Designing a minibinder for a Lactobacillaceae iron chaperone

A tyrosine on a loop stands out at this site on a Lactobacillaceae iron chaperone, beside strands bearing a methionine and more tyrosines. The starting binder, a helical protein of 64 residues, lays its first helix across this surface.

Target sequence: MKKNIEINNYINNLEEVSDQELAKHVRKIFFDNLPDDCEEKISYQMPGYYLNGPVIYFAIAAKHVGIYPTPAGVEAAVDQGLLDGYKYSKGAIQIPKNDPQFDSLIVKIIKLRVAQKIEE

Starting binder: SIEELKEEALEIIIVAYIEADERGASERVKERIMEFRRRMKRAKSVREIRRVLESFERYLRRLR

Modelled complex:
């Protein structure tokens, strides 16, 4: 997947250095787990990832990382019991910045969403 | 708190944008949703937050 400089700009505009490092970390998880033909771009002023339509987005918030795998992605994660103890809504999942399962949960959400997109 | 309510409201707008994008909404529709995001960010009271949300929900209903 080709890196998009617009996401570099998003990261560099985060006020806290710790948030910049966190955004780089999440971006690497996305790069390592999304198909190579995904397109990385800014959408809604946040990093978005596309493969024949939206796959997943992320944004750095004050107390959490927002993961936006579309409503279908949230529904699948709920069905697999992945979100017990996490705050979520129709199309949004909140992962606390210091969550002990931070990386593994994000990887599982990405894999669910990719599986949905391949079966379309 | 006002900050928590605004954060929840902004998330509703984010999800609506993503749904519109998934359905292939026009750039005009996506730009209108971004206008609601900007209005929400400027809101300074519970009353203002609720007013923007009500206006946004009316807009979404017209997008059939």
């Amino acid at each position: 997947m080709k890196k998009n400089i617009e996401i570099n700009n998003y990261i560099n505009n985060l006020e806290e250095v710790s948030d910049q490092e966190l955004a780089k970390h999440v971006r690497k998880i996305f790069f390592d787990n999304l198909p190579d033909d995904c397109e990385e771009k800014i959408s809604y002023q946040m990093p978005g990832y596309y493969l024949n339509g939206p796959v997943i987005y992320f944004a750095i918030a004050a107390k959490h990382v927002g993961i936006y795998p579309t409503p279908a992605g949230v529904e699948a994660a709920v069905d697999q019991g992945l979100l017990d103890g996490y705050k979520y809504s129709k199309g949004a999942i909140q992962i606390p910045k210091n969550d002990p399962q931070f990386d593994s949960l994000i990887v599982k959400i990405i894999k669910l969403r990719v599986a949905q997109k391949i079966e379309e | 708190s006002i900050e928590e309510l605004k954060e929840e409201a902004l998330e509703i707008i984010i999800v609506a944008y993503i749904e519109a994008d998934e359905r292939g909404a026009s750039e005009r529709v996506k730009e209108r949703i971004m206008e609601f995001r900007r209005r929400m960010k400027r809101a300074k009271s519970v009353r203002e937050i609720r007013r923007v949300l009500e206006s946004f929900e009316r807009y979404l209903r017209r997008l059939r």

All structures and binding effects here are computed predictions, not laboratory measurements. Each mutant is made from, and compared with, the best design so far, called the template. Replacements are always in the binder.

1. Problem: E3 has no steady target contact, while E11 rests on target A92 and Y17 on target Y44. Does E3Q+E11D+Y17L make a better or a worse predicted binder? Solution: A better one, which becomes the template. D11 hydrogen-bonds to target Y68 and Q94, L17 stays on Y44, and Q3 remains free. Binder D21 also gains a hydrogen bond to Y44. The shorter acid at 11 may fit its polar partners better, though no replacement is isolated.

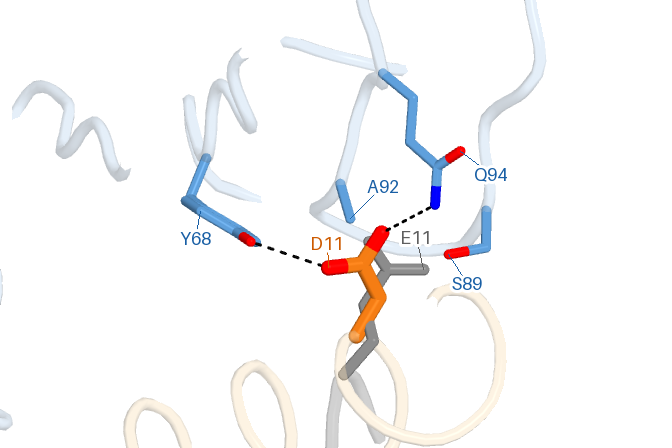
E11D near target Y68, A92 and Q94, with the old side chain gray, the new one orange and target residues blue. Each close-up shows one of several predicted models, with close polar atoms joined by dashes; the text follows the consensus of the predictions, so the two can differ.

2. Problem: E7, in the first helix, lies against target H64. Could E7L tighten the predicted hold? Solution: No, it is far looser. L7 touches target A61 as well as H64, so added contact is not enough. This spot probably prefers an acid to a hydrocarbon.

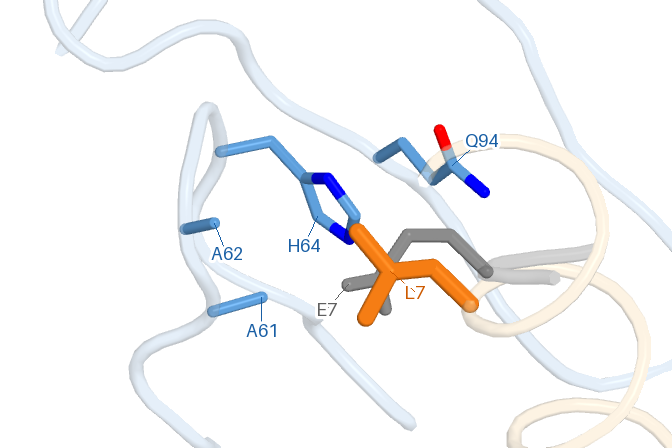
E7L near target A61 and H64.

3. Problem: E4 forms a salt bridge with target K87, E7 meets H64, and E8 only grazes K87 and Q94. Tag the prediction for E4K+E7L+E8F: better, worse or tie. Solution: Much worse, with no reliable bound arrangement. E7L is harmful alone, and stripping further acids from around a target lysine may add to the damage.

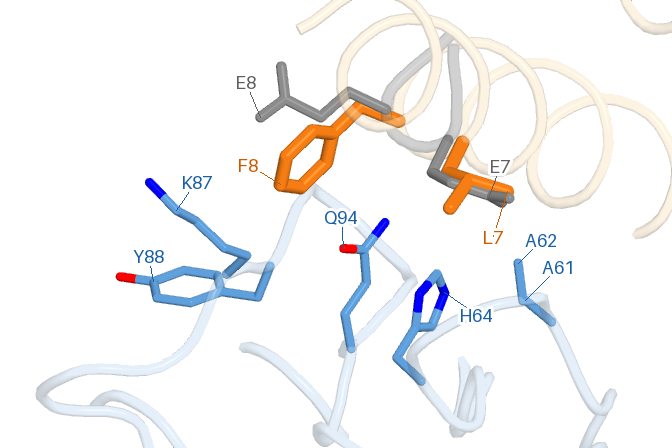
E7L and E8F near target H64, K87 and Q94.

4. Problem: E7 still contacts target H64, and E8 skims K87 and Q94. Is E7D+E8D predicted to bind more strongly? Solution: Yes, and it becomes the template. D7 stays on H64. D8 forms a salt bridge with K87, taking over from binder E4, and hydrogen-bonds to Q94. The shorter side chain plausibly positions its charge better, although the replacements are tested only together.

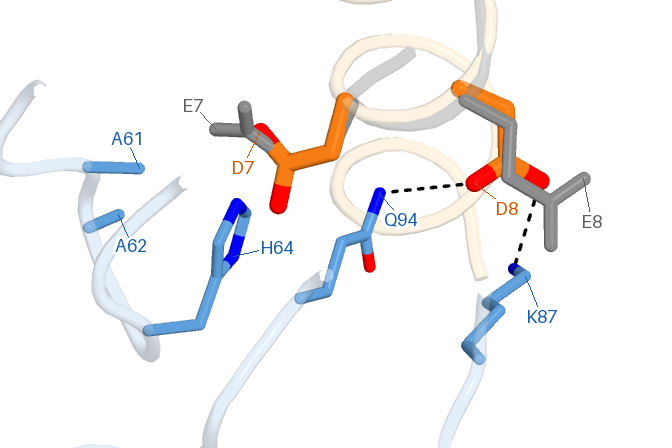
E7D+E8D near target H64, K87 and Q94.

5. Problem: Along the first helix, V15 touches target G91, L17 touches Y44 and E22 touches P54. Is the predicted binder better or worse with V15I+L17Y+E22Y? Solution: Worse. I15 adds target A92, Y17 hydrogen-bonds to target S43, and Y22 stays on P54, but binder D21 no longer rests on Y44. The extra bulk may disturb the helix's seating.

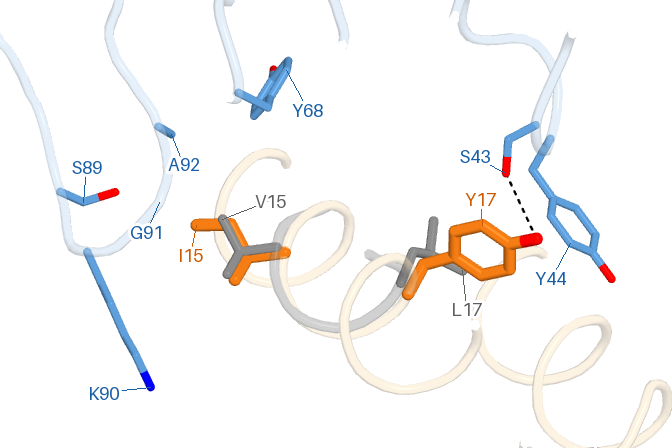
V15I and L17Y near target S43, Y44, G91 and A92.

6. Problem: V52, in the third helix, makes no lasting target contact. Could V52I give a tighter modelled hold? Solution: No, the hold stays similar and the template is unchanged. I52 is also off the interface, where an extra methyl group presumably matters little.

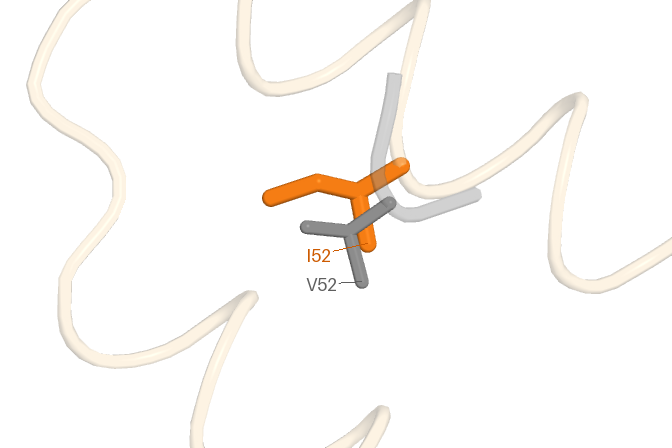
V52I, with no target residue close enough to draw.

7. Problem: D8 pairs with target K87 and Q94, L17 lies on Y44, and K30, in the second helix, has no steady partner. Tag the prediction for D8N+L17F+K30I: better, worse or tie. Solution: Worse. F17 and I30 both touch Y44. Neutral N8 keeps the Q94 hydrogen bond but loses the K87 salt bridge, which returns to binder E4. Losing the charge at 8 is a plausible cause, though the other replacements may contribute.

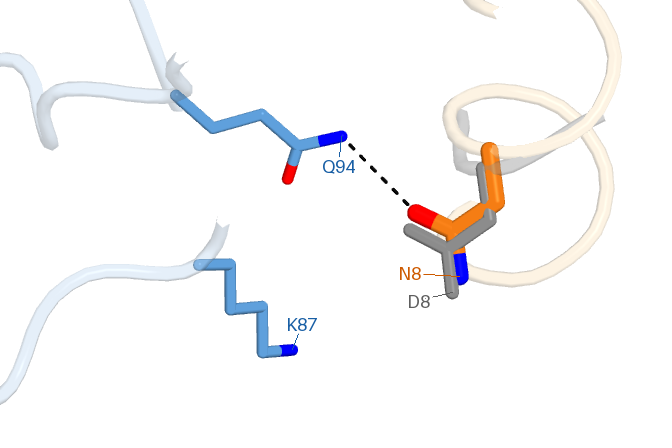
D8N near target K87 and Q94.

8. Problem: R37, in the second helix, hydrogen-bonds to the backbone of target Y44. Is R37K a stronger predicted binder? Solution: No, it does about as well, and the template keeps R37. Lysine makes the same bond, so either long, positive donor seems adequate.

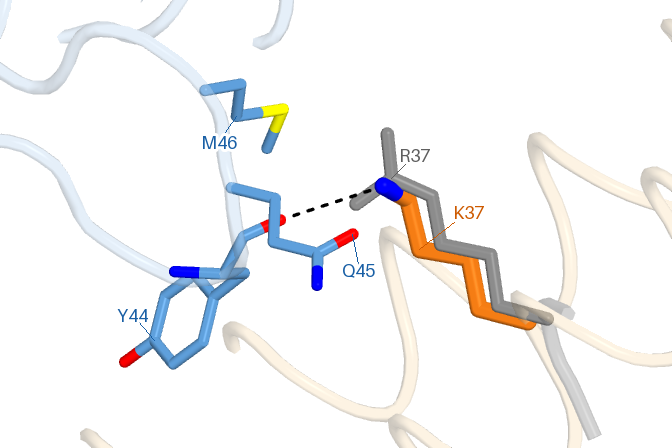
R37K near target Y44 and Q45.

9. Problem: D11 hydrogen-bonds to target Y68 and Q94 and touches A92, while D21 sits against Y44. Would D11Y+D21L improve or worsen predicted binding? Solution: It worsens greatly, and no dependable placement emerges. A ring may be too large for the space at 11, and leucine removes the polar group at 21. Either could be responsible.

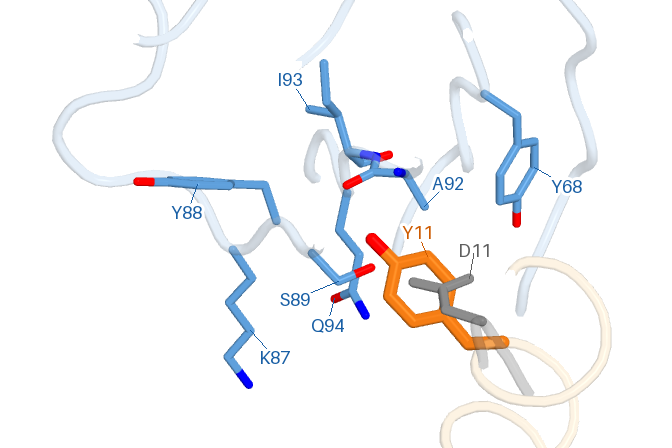
D11Y near target Y68, A92 and Q94.

10. Problem: L17 leans on target Y44. Could L17A strengthen the computed grip? Solution: No, it stays similar, and the template keeps L17. Even alanine reaches Y44, suggesting that the rest of the leucine contributes little.

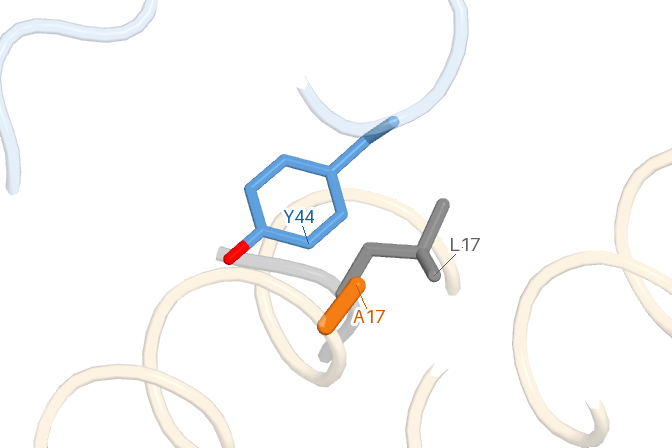
L17A beside target Y44.

11. Problem: Near the end of the first helix, D21 contacts target Y44 and E22 contacts P54. Tag the prediction for D21V+E22P: better, worse or tie. Solution: Far worse. Both contacts persist, but binder E19 loses its salt bridge with target K90 and settles against P71. Proline lacks the backbone NH that a helix uses and may distort it, while valine removes an acid. Their effects are not separated.

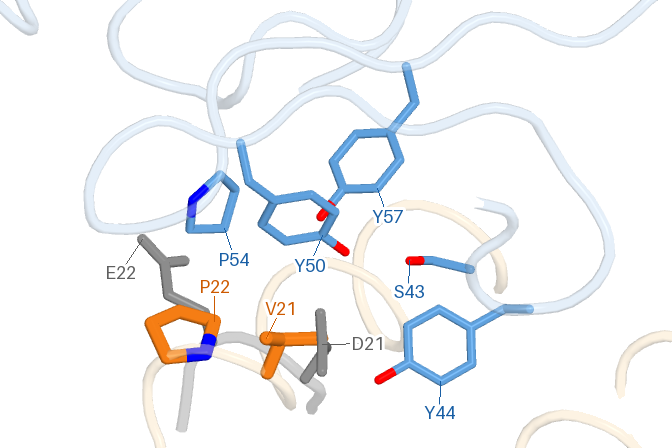
D21V+E22P near target Y44, Y50, P54 and Y57.

12. Problem: L17 remains against target Y44. Is L17I expected to bind more strongly? Solution: No, about equally, so the template stands. I17 keeps the contact. With alanine also tolerated, this position seems indifferent to aliphatic size and branching.

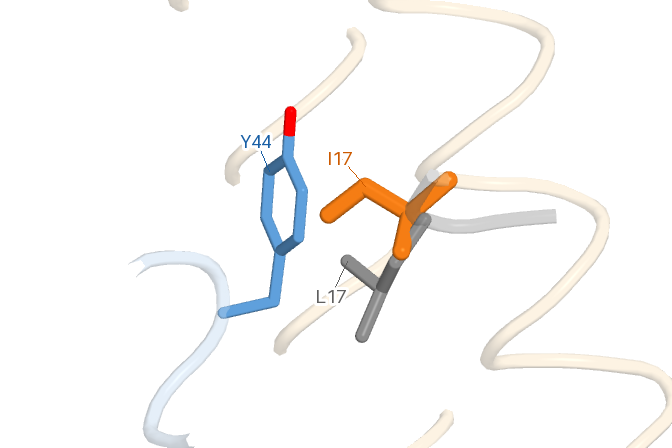
L17I beside target Y44.

13. Problem: M34, in the second helix, rests on target Q45. Does M34K yield a better or a worse predicted binder? Solution: A better one, and it is the new template. K34 has no steady target contact, and binder I18 loses touch with target M46, so the contacts do not explain the gain. Lysine may simply suit an exposed position.

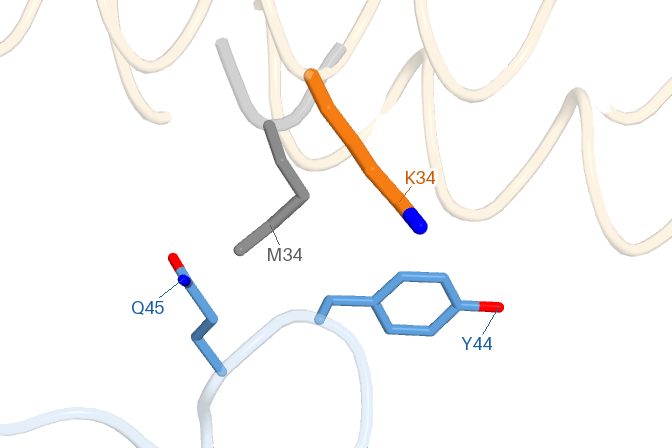
M34K near target Y44 and Q45.

14. Problem: D21 lies against target Y44 and hydrogen-bonds to it. Could D21E give a tighter predicted hold? Solution: No, a much looser one. E21 still touches Y44, but the hydrogen bond is gone. Since the charge is unchanged, aspartate's shorter reach appears to matter.

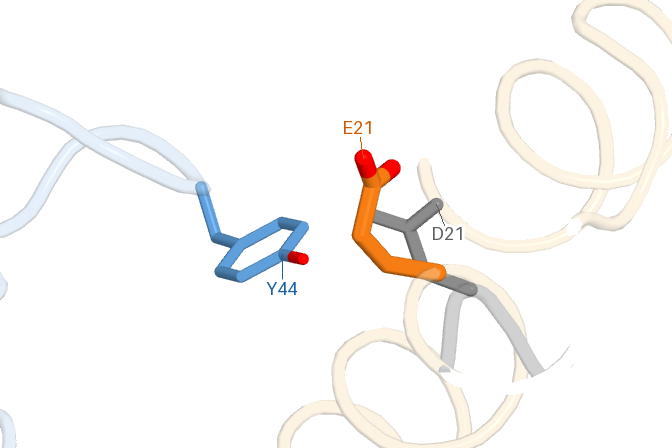
D21E beside target Y44.

15. Problem: I18, in the first helix, nestles against target Y44 and Y57. Tag the prediction for I18M: better, worse or tie. Solution: Better, and it becomes the template. M18 keeps both contacts and extends to target M46 and Y68. Its longer, flexible, unbranched side chain probably fills this largely aromatic hollow more completely.

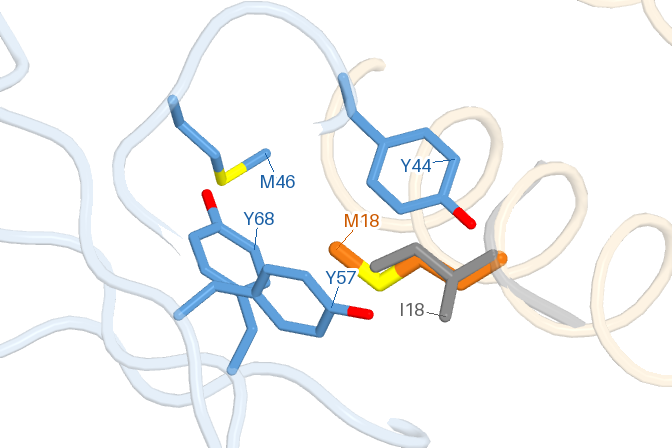
I18M among target Y44, M46, Y57 and Y68.

16. Problem: R61, in the third helix, has no steady contact with the target. Is R61K a stronger binder in the model? Solution: No, it is comparable, and the template keeps R61. K61 likewise finds no partner, and conserving the charge away from the interface presumably changes little.

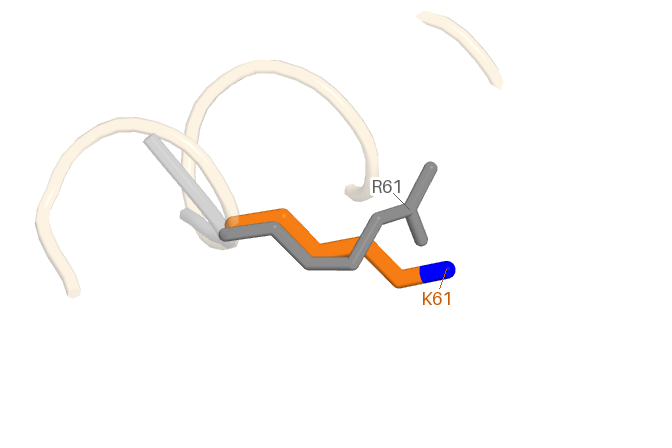
R61K, with no target residue near enough to show.

The best design is mutant 15, carrying E3Q+E7D+E8D+E11D+Y17L+I18M+M34K. Its modelled interface is confident, and it is predicted to bind far better than the starting design.

Final binder: SIQELKDDALDIIIVALMEADERGASERVKERIKEFRRRMKRAKSVREIRRVLESFERYLRRLR

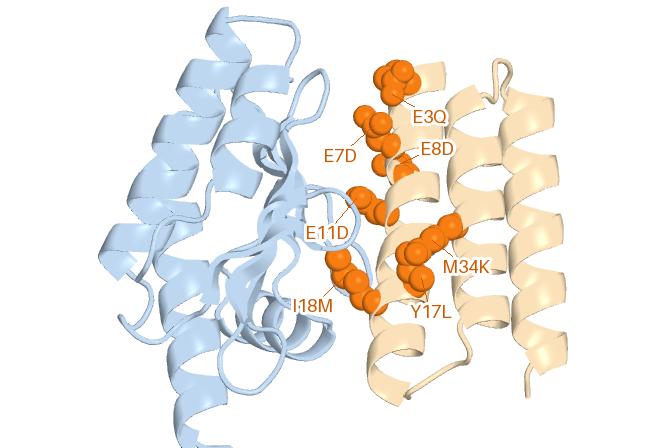
The final complex, with the target pale blue, the binder pale orange and side chains that differ from the start as orange spheres.

For this target, the predictions favor a helix with a nonpolar middle flanked by short acids. In the middle, binder I14 and M18 cover target Y44, M46 and Y68, with methionine also reaching Y57, while V15 lies on target K90 and G91. At one end, binder D7 meets target H64, D8 pairs with K87 and Q94, and D11 hydrogen-bonds to Y68 and Q94. At the other, binder E19 pairs with target K90, E22 rests on P54, and D21 hydrogen-bonds to Y44. From the second helix, binder R37 and K41 donate hydrogen bonds to the target's Y44–Q45 loop segment.

The predictions accept alanine, leucine or isoleucine at binder position 17 and arginine or lysine at 37, and prefer lysine to methionine at 34. They argue most clearly against leucine at 7 and glutamate at 21, each very costly alone. Other losses of acid at 8, 11 or 21, aromatics at 17 and proline at 22 also call for caution, although those setbacks come only from combined replacements.